User: The target is an XRE-family HTH domain transcriptional regulator from Nonomuraea.

Target sequence: MTESLGRYLEAARVQAGHSLRHLARVTGLSFSSLYRILNDEVERPSAANLAALARALDLPVSEVFTRAGITGLADLDTLLRAEYGLSDQAIAEIHAIIDADRQKGEQP

Starting binder: MKKLSLKELRKKVAQFMGDINDEEFANLYEYAKGLANGKVNEKAKKAVQKRLRSEGFTDKEIEKIAKDLAKYI

Modelled complex:
Amino acid sequence: MTESLGRYLEAARVQAGHSLRHLARVTGLSFSSLYRILNDEVERPSAANLAALARALDLPVSEVFTRAGITGLADLDTLLRAEYGLSDQAIAEIHAIIDADRQKGEQP
Amino acid sequence: MKKLSLKELRKKVAQFMGDINDEEFANLYEYAKGLANGKVNEKAKKAVQKRLRSEGFTDKEIEKIAKDLAKYI
Repeated sequence: MTESLGRYLEAARVQAGHSLRHLARVTGLSFSSLYRILNDEVERPSAANLAALARALDLPVSEVFTRAGITGLADLDTLLRAEYGLSDQAIAEIHAIIDADRQKGEQP
Repeated sequence: MKKLSLKELRKKVAQFMGDINDEEFANLYEYAKGLANGKVNEKAKKAVQKRLRSEGFTDKEIEKIAKDLAKYI
């Protein structure tokens, strides 16, 4: 059975030794918002908040995003910055590559 | 579920709240103890509500937090 987002984050928090309130403070989330995320009570947590949590807990941002169901291209940029530290220019170049490759695949 | 000593309960609260003073712990403990014994300590409840409302929790969430702690009492 695949661990829920909340259970995954909670296990990492316990292992890191952070109180819930402390984790909220260092990630910039409100205490109650983090509580709700860890209890799987937030349907669509923001990619920015999840990236901050992943970094604070030393978790792969990609694993956190996958468990949250974050798969859209708008969230790809957040992942690339958070996990790989890419510049705005590098991200723009990646978008151009993706667009060009998609055009090739669509040609008859 | 294992019943916890006061020292162990304080550690469990600290894993949620971080460092809290003796008064804050006592209020949460007395509220949870009242829930466990079926006789709610209204003074403790109001103090806990005031503290956790300031963190953005609803009264329903505050009751759930106290009930979860009560399981160890």

All structures and effects on binding discussed here are computed predictions, not measurements.

The first step is p.Phe57Tyr. The binder's loop residue Phe57 rests against target Phe31, Ser32 and Tyr35. What happens?

Model: The design ranks far lower, with no reliable placement on the target. Tyrosine adds only a hydroxyl, so this largely aromatic patch may lack room or a partner for that polar group. Phe57 stays.

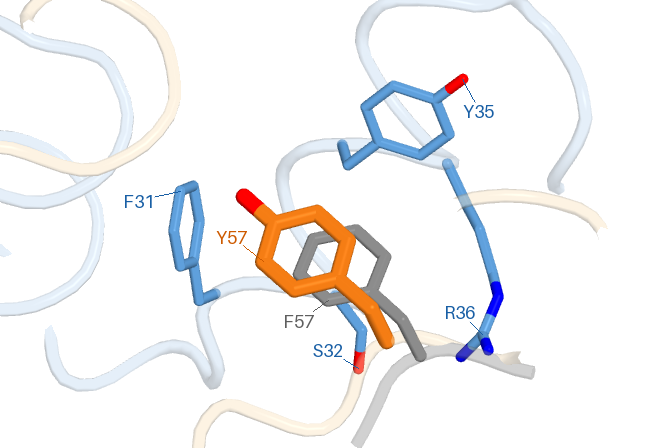
Binder change p.Phe57Tyr is overlaid on the earlier complex, with the old side chain gray, the new one orange and target Phe31, Ser32, Tyr35 and Arg36 blue. Throughout, dashed lines are the polar contacts of just the one model drawn; the text counts only contacts that most of the models share.

User: Next is p.Phe16Tyr/p.Met17Ile, in helix 1. Phe16 touches target Leu20, Phe31 and Tyr35 and shares a backbone hydrogen bond with Arg21, while Met17 touches Phe31.

Model: This also ranks far lower and is dropped. The bound arrangement is uncertain. Either the added hydroxyl or the branched isoleucine could disturb the hydrophobic fit, but their effects cannot be separated here.

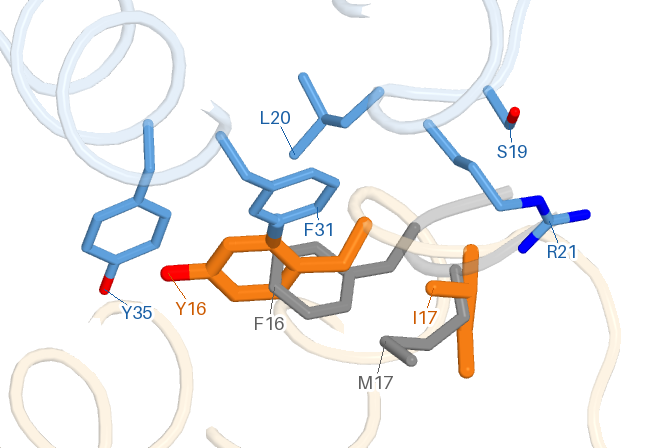
Changes p.Phe16Tyr/p.Met17Ile appear with target Leu20, Arg21, Phe31 and Tyr35.

User: What about p.Gln15His/p.Arg51Tyr? Gln15, in helix 1, has backbone hydrogen bonds with target Arg13 and Leu20. Arg51, in helix 3, lies near the similarly charged target Arg21.

Model: It ranks lower, so the starting design stands. Removing a repulsion should help in principle, but no dependable complex emerges to show which new ring is unfavorable.

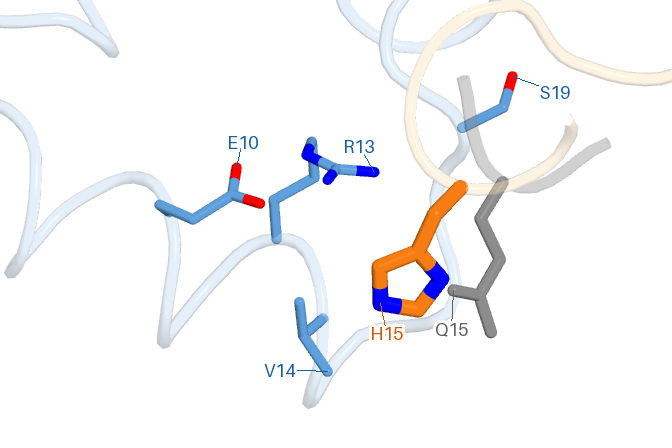
Change p.Gln15His is shown near target Glu10, Arg13, Val14 and Ser19.

User: And p.Ile20Val/p.Phe57Leu? Both sit in binder loops. Ile20 has no consistent target contact, and Phe57 meets target Phe31, Ser32 and Tyr35.

Model: The pair ranks higher and becomes the best design so far. Leu57 touches the same residues, perhaps fitting among them more easily than a rigid ring, though Val20 may also contribute. The gain comes despite losses in helix 1: Gln15 gives up its backbone bond with target Leu20, and Phe16 loses its bond with Arg21 and its contact with Phe31.

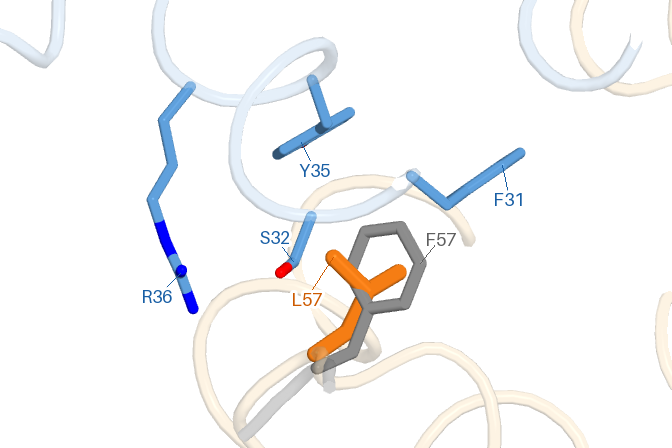
Change p.Phe57Leu appears among target Phe31, Ser32, Tyr35 and Arg36.

User: From there comes p.Phe16Ile/p.Met17Phe. Phe16 now touches target Leu20 and Tyr35, with a backbone bond to Leu20. Met17 touches target Phe31, with a backbone bond to Arg21.

Model: That ranks lower and is set aside. Phe17 keeps methionine's contacts, and Ile16 forms backbone bonds with target Leu20 and Arg21, but its side chain no longer nestles against Leu20 and Tyr35. Isoleucine may be too short to replace the ring.

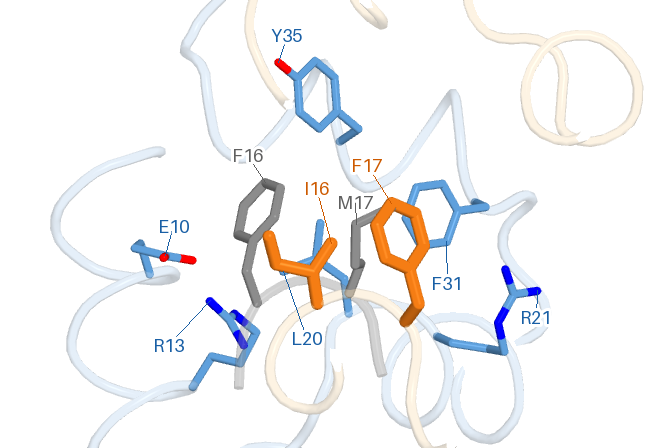
Changes p.Phe16Ile/p.Met17Phe are drawn with target Leu20, Arg21, Phe31 and Tyr35.

User: How does p.Arg51Phe fare alone? The binder's Arg51 still sits close to target Arg21.

Model: It ranks higher, and Phe51 joins Val20 and Leu57 in the best design so far. The ring only grazes target Arg21, so the benefit probably comes more from removing repulsion between positive charges than from new packing.

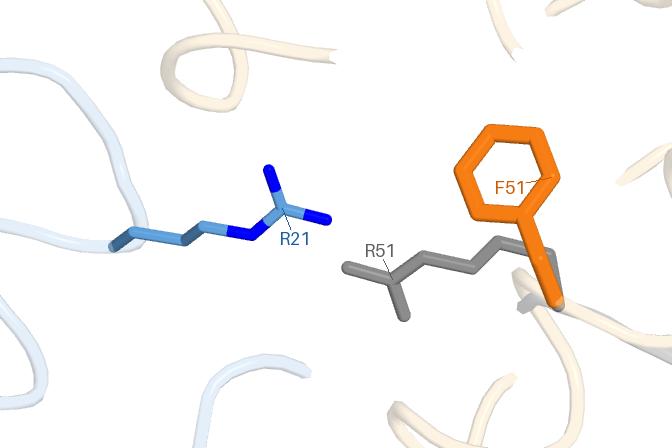
Change p.Arg51Phe is shown beside target Arg21.

User: Then p.Phe51Arg/p.Glu55Met, in helix 3. Phe51 brushes target Arg21, while Glu55 forms a salt bridge with that arginine and leans on target Phe31.

Model: The result ranks far lower, has no trustworthy bound structure and is discarded. The pair restores a positive charge near target Arg21 and removes its negative partner, which plausibly makes that region repulsive.

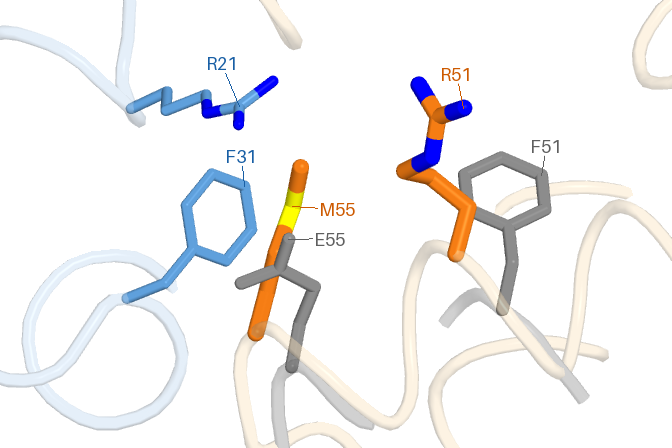
Changes p.Phe51Arg/p.Glu55Met appear with target Arg21 and Phe31.

User: What does p.Gly56Trp do? This loop glycine has a backbone hydrogen bond to target Arg36.

Model: With tryptophan the design ranks far lower, and its position on the target is unresolved. Glycine stays. It probably lets the loop turn tightly and approach the target where a bulky side chain cannot.

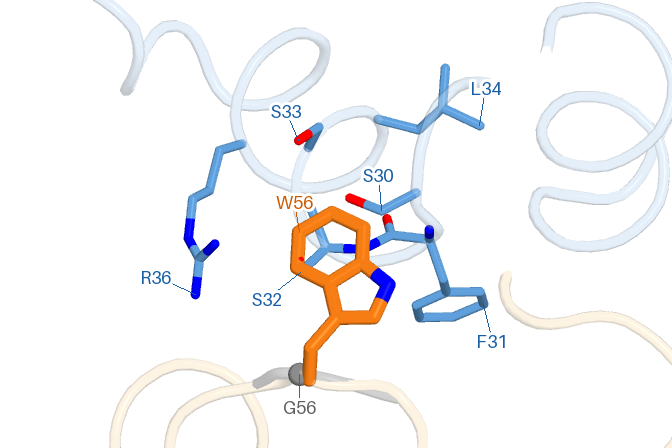
Change p.Gly56Trp is overlaid on the earlier complex near target Phe31, Ser32, Ser33 and Arg36.

User: Next is p.Thr58Ser/p.Glu61Gln. Loop residue Thr58 skims target Arg36. Glu61, in helix 4, lies against target Tyr35 and Arg36 and forms a salt bridge with the latter.

Model: This ranks lower, and neither change is kept. Ser58 has no lasting contact. Gln61 still touches target Tyr35 and hydrogen-bonds to Glu41, but the salt bridge is gone. Losing that charge pair is the likelier cause, although it is not isolated.

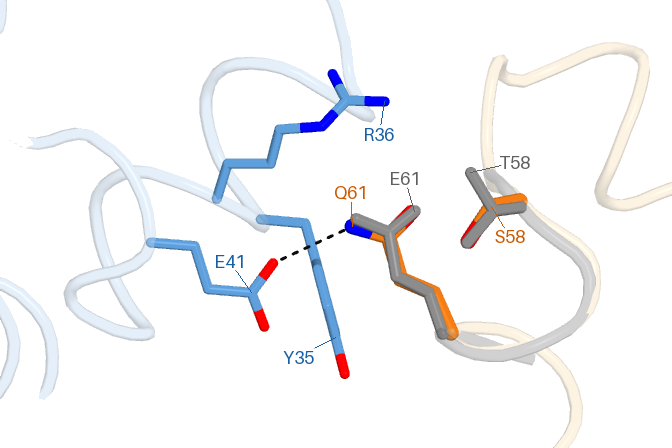
Changes p.Thr58Ser/p.Glu61Gln are shown with target Tyr35, Arg36 and Glu41.

User: And p.Gln15Ala/p.Ile65Tyr? Gln15 bonds through its backbone to target Arg13, and Ile65, in helix 4, rests on target Tyr35.

Model: Together they rank far lower and are dropped. Ala15 preserves the backbone bond, whereas Tyr65 makes no stable target contact. That suggests lost packing around target Tyr35 matters, though trimming glutamine may also carry a cost.

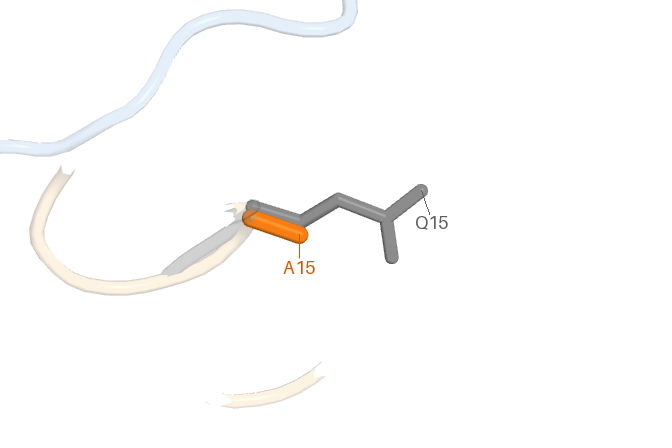
Change p.Gln15Ala is shown with no target residue near enough to draw.

User: What about p.Gln15His/p.Phe16Ile? Gln15 has its bond to target Arg13, and Phe16 touches target Leu20 and Tyr35 while pairing backbones with Leu20.

Model: It ranks far lower than the best design so far, which stands. No reliable contacts can be read. Each change has already appeared in a lower-ranking pair, but neither has appeared alone, so responsibility remains unclear.

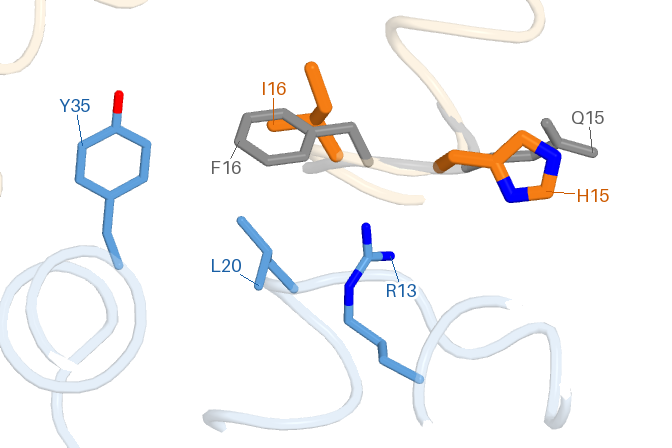
Changes p.Gln15His/p.Phe16Ile appear beside target Arg13, Leu20 and Tyr35.

User: Now p.Phe16Tyr by itself, starting from those same contacts with target Leu20 and Tyr35.

Model: The ranking is about level, and Phe16 stays. Tyr16 retains the backbone bond and packing with target Leu20 but loses Tyr35. An aromatic ring against Leu20 may be enough here, and the hydroxyl is tolerated in this background.

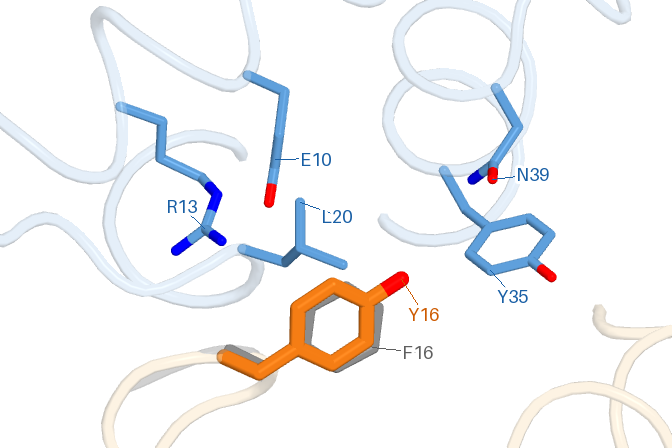
Change p.Phe16Tyr is drawn with target Glu10, Arg13, Leu20, Tyr35 and Asn39.

User: How about p.Glu55Val/p.Leu57Ile? Glu55 pairs with target Arg21 and touches Phe31, and Leu57 sits against target Phe31, Ser32 and Tyr35.

Model: This variant ranks far lower and is not carried forward. Its binding geometry is uncertain. Valine cannot form the salt bridge, and both new residues branch close to the backbone, which might strain the helix and adjoining loop.

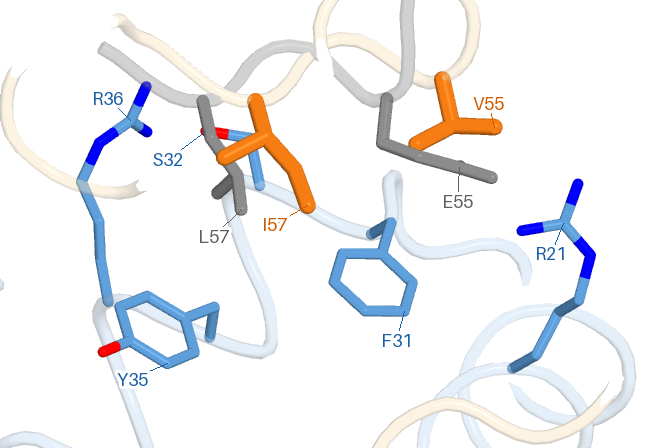
Changes p.Glu55Val/p.Leu57Ile appear with target Arg21, Phe31, Ser32, Tyr35 and Arg36.

User: The next step is p.Gly56His/p.Leu57Ile. Gly56 has its backbone bond to target Arg36, and Leu57 covers target Phe31, Ser32 and Tyr35.

Model: Again the design ranks far lower, without a credible complex, so the loop stays as it is. This fits a need for glycine at position 56, but Ile57 is shared with the previous step and could be harmful itself.

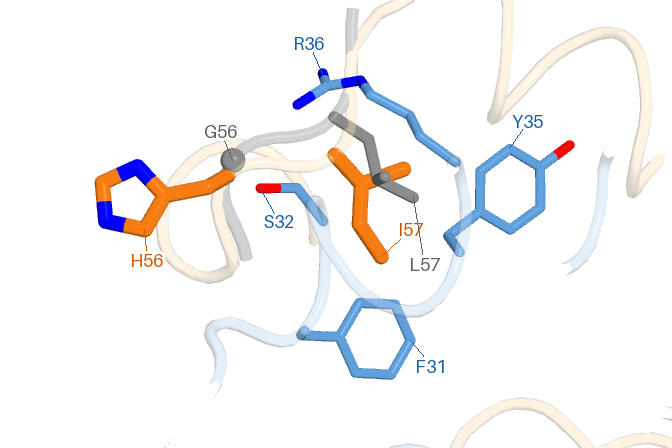
Changes p.Gly56His/p.Leu57Ile are overlaid on the earlier complex beside target Phe31, Ser32, Tyr35 and Arg36.

User: And p.Met17Phe/p.Glu55Asp? Both old residues touch target Phe31 and engage Arg21, Met17 through the backbone and Glu55 through a salt bridge.

Model: The combination ranks lower and is left behind. Phe17 and Asp55 keep all those interactions, so the contacts do not explain the drop.

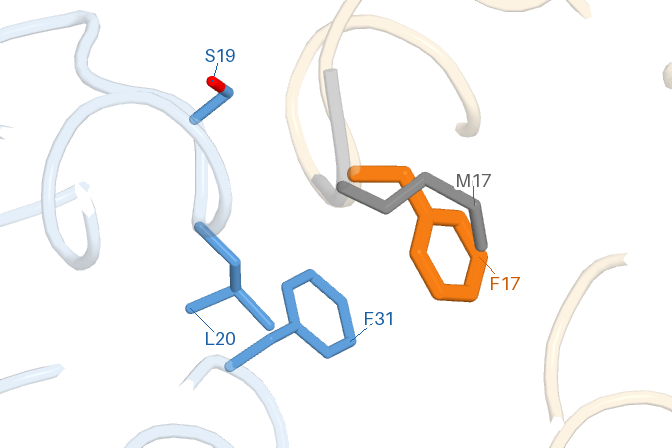
Change p.Met17Phe is shown near target Ser19, Leu20 and Phe31.

User: What happens with p.Met17Ile/p.Lys64Arg? Met17 touches target Phe31 and pairs backbones with Arg21. Lys64, in helix 4, only just reaches target Tyr35 and Asn39.

Model: It ranks higher, and both changes enter the best design so far. Ile17 keeps methionine's contacts and adds packing against target Arg21. Arg64 lies against target Tyr35, hydrogen-bonds to it and forms a salt bridge with Glu41, probably helped by its longer reach and broad charged tip. Either change could supply the gain. Ile17 was also in the far lower-ranking second step, so its surroundings may matter.

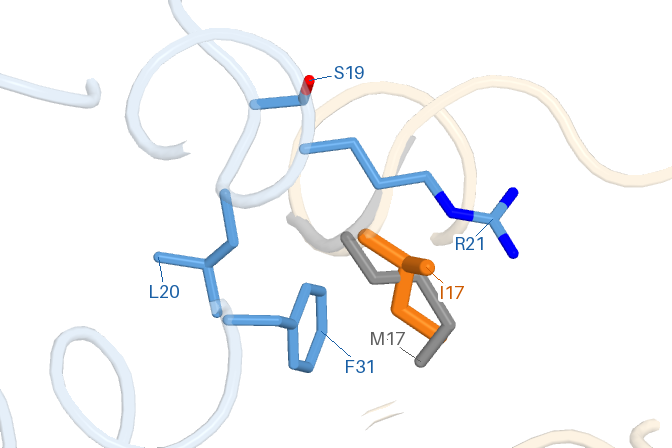
Change p.Met17Ile appears with target Ser19, Leu20, Arg21 and Phe31.

User: Then p.Gln15Tyr/p.Val20Asp. Gln15 has its backbone bond to target Arg13, and the binder's Val20 now lightly contacts target Arg21.

Model: That ranks far lower and is not kept. Tyr15 holds the Arg13 bond, touches target Val14 and pairs backbones with Leu20, while Asp20 finds no regular partner. Binder Phe16 regains its contacts with target Arg21 and Phe31. However, binder Ile17 loses Phe31 and bonds differently to Arg21, and binder Asp19 loses its backbone bond to that arginine. The rearrangement may cost more than the added contacts provide.

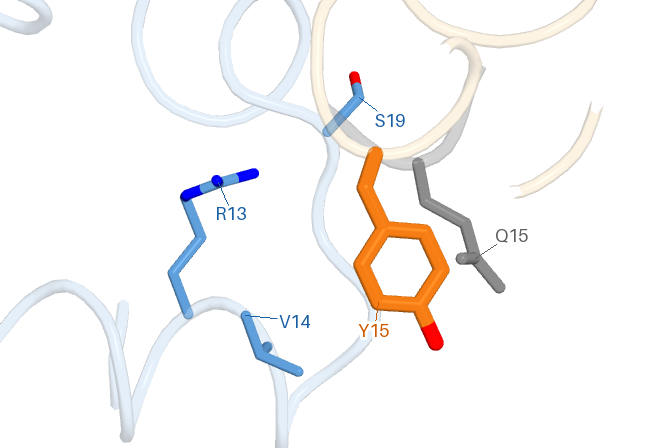
Change p.Gln15Tyr is drawn beside target Arg13, Val14 and Ser19.

User: Which design is best overall?

Model: The one carrying p.Met17Ile/p.Ile20Val/p.Arg51Phe/p.Phe57Leu/p.Lys64Arg. It ranks far higher than the start, and its interface is confidently predicted.

Its sequence: MKKLSLKELRKKVAQFIGDVNDEEFANLYEYAKGLANGKVNEKAKKAVQKFLRSEGLTDKEIERIAKDLAKYI

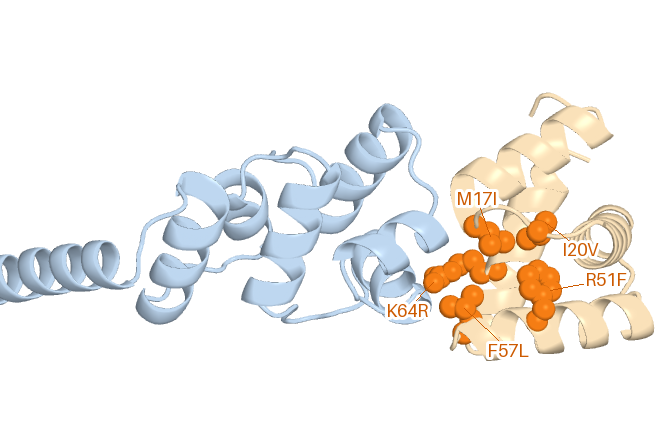
The whole final complex shows the target in pale blue and the binder in pale orange, with side chains that differ from the start as orange spheres.

User: What does this target want from a binder?

Model: The predictions favor hydrophobic cover for target Leu20, Phe31 and Tyr35. On the binder, that means an aromatic ring at 16, isoleucine at 17 and 65, and leucine at 57, though the evidence for those aliphatic residues comes from paired changes. Backbone hydrogen bonds involving binder positions 15, 16, 17 and 19 hold target Arg13, Leu20 and Arg21, while Glu55 and Gly56 similarly hold target Ser32 and Arg36.

Around that core, they favor complementary charges: binder Glu55 for target Arg21, Glu61 for target Arg36 and Arg64 for target Glu41, with neutral phenylalanine at binder position 51.

The clearest things to avoid are arginine at 51, tyrosine at 57 and a bulky replacement for Gly56. Every design replacing Gln15, Glu55, Glu61 or Ile65 also ranks lower, as does every design with Ile16, Phe17 or Ile57, although always alongside another change.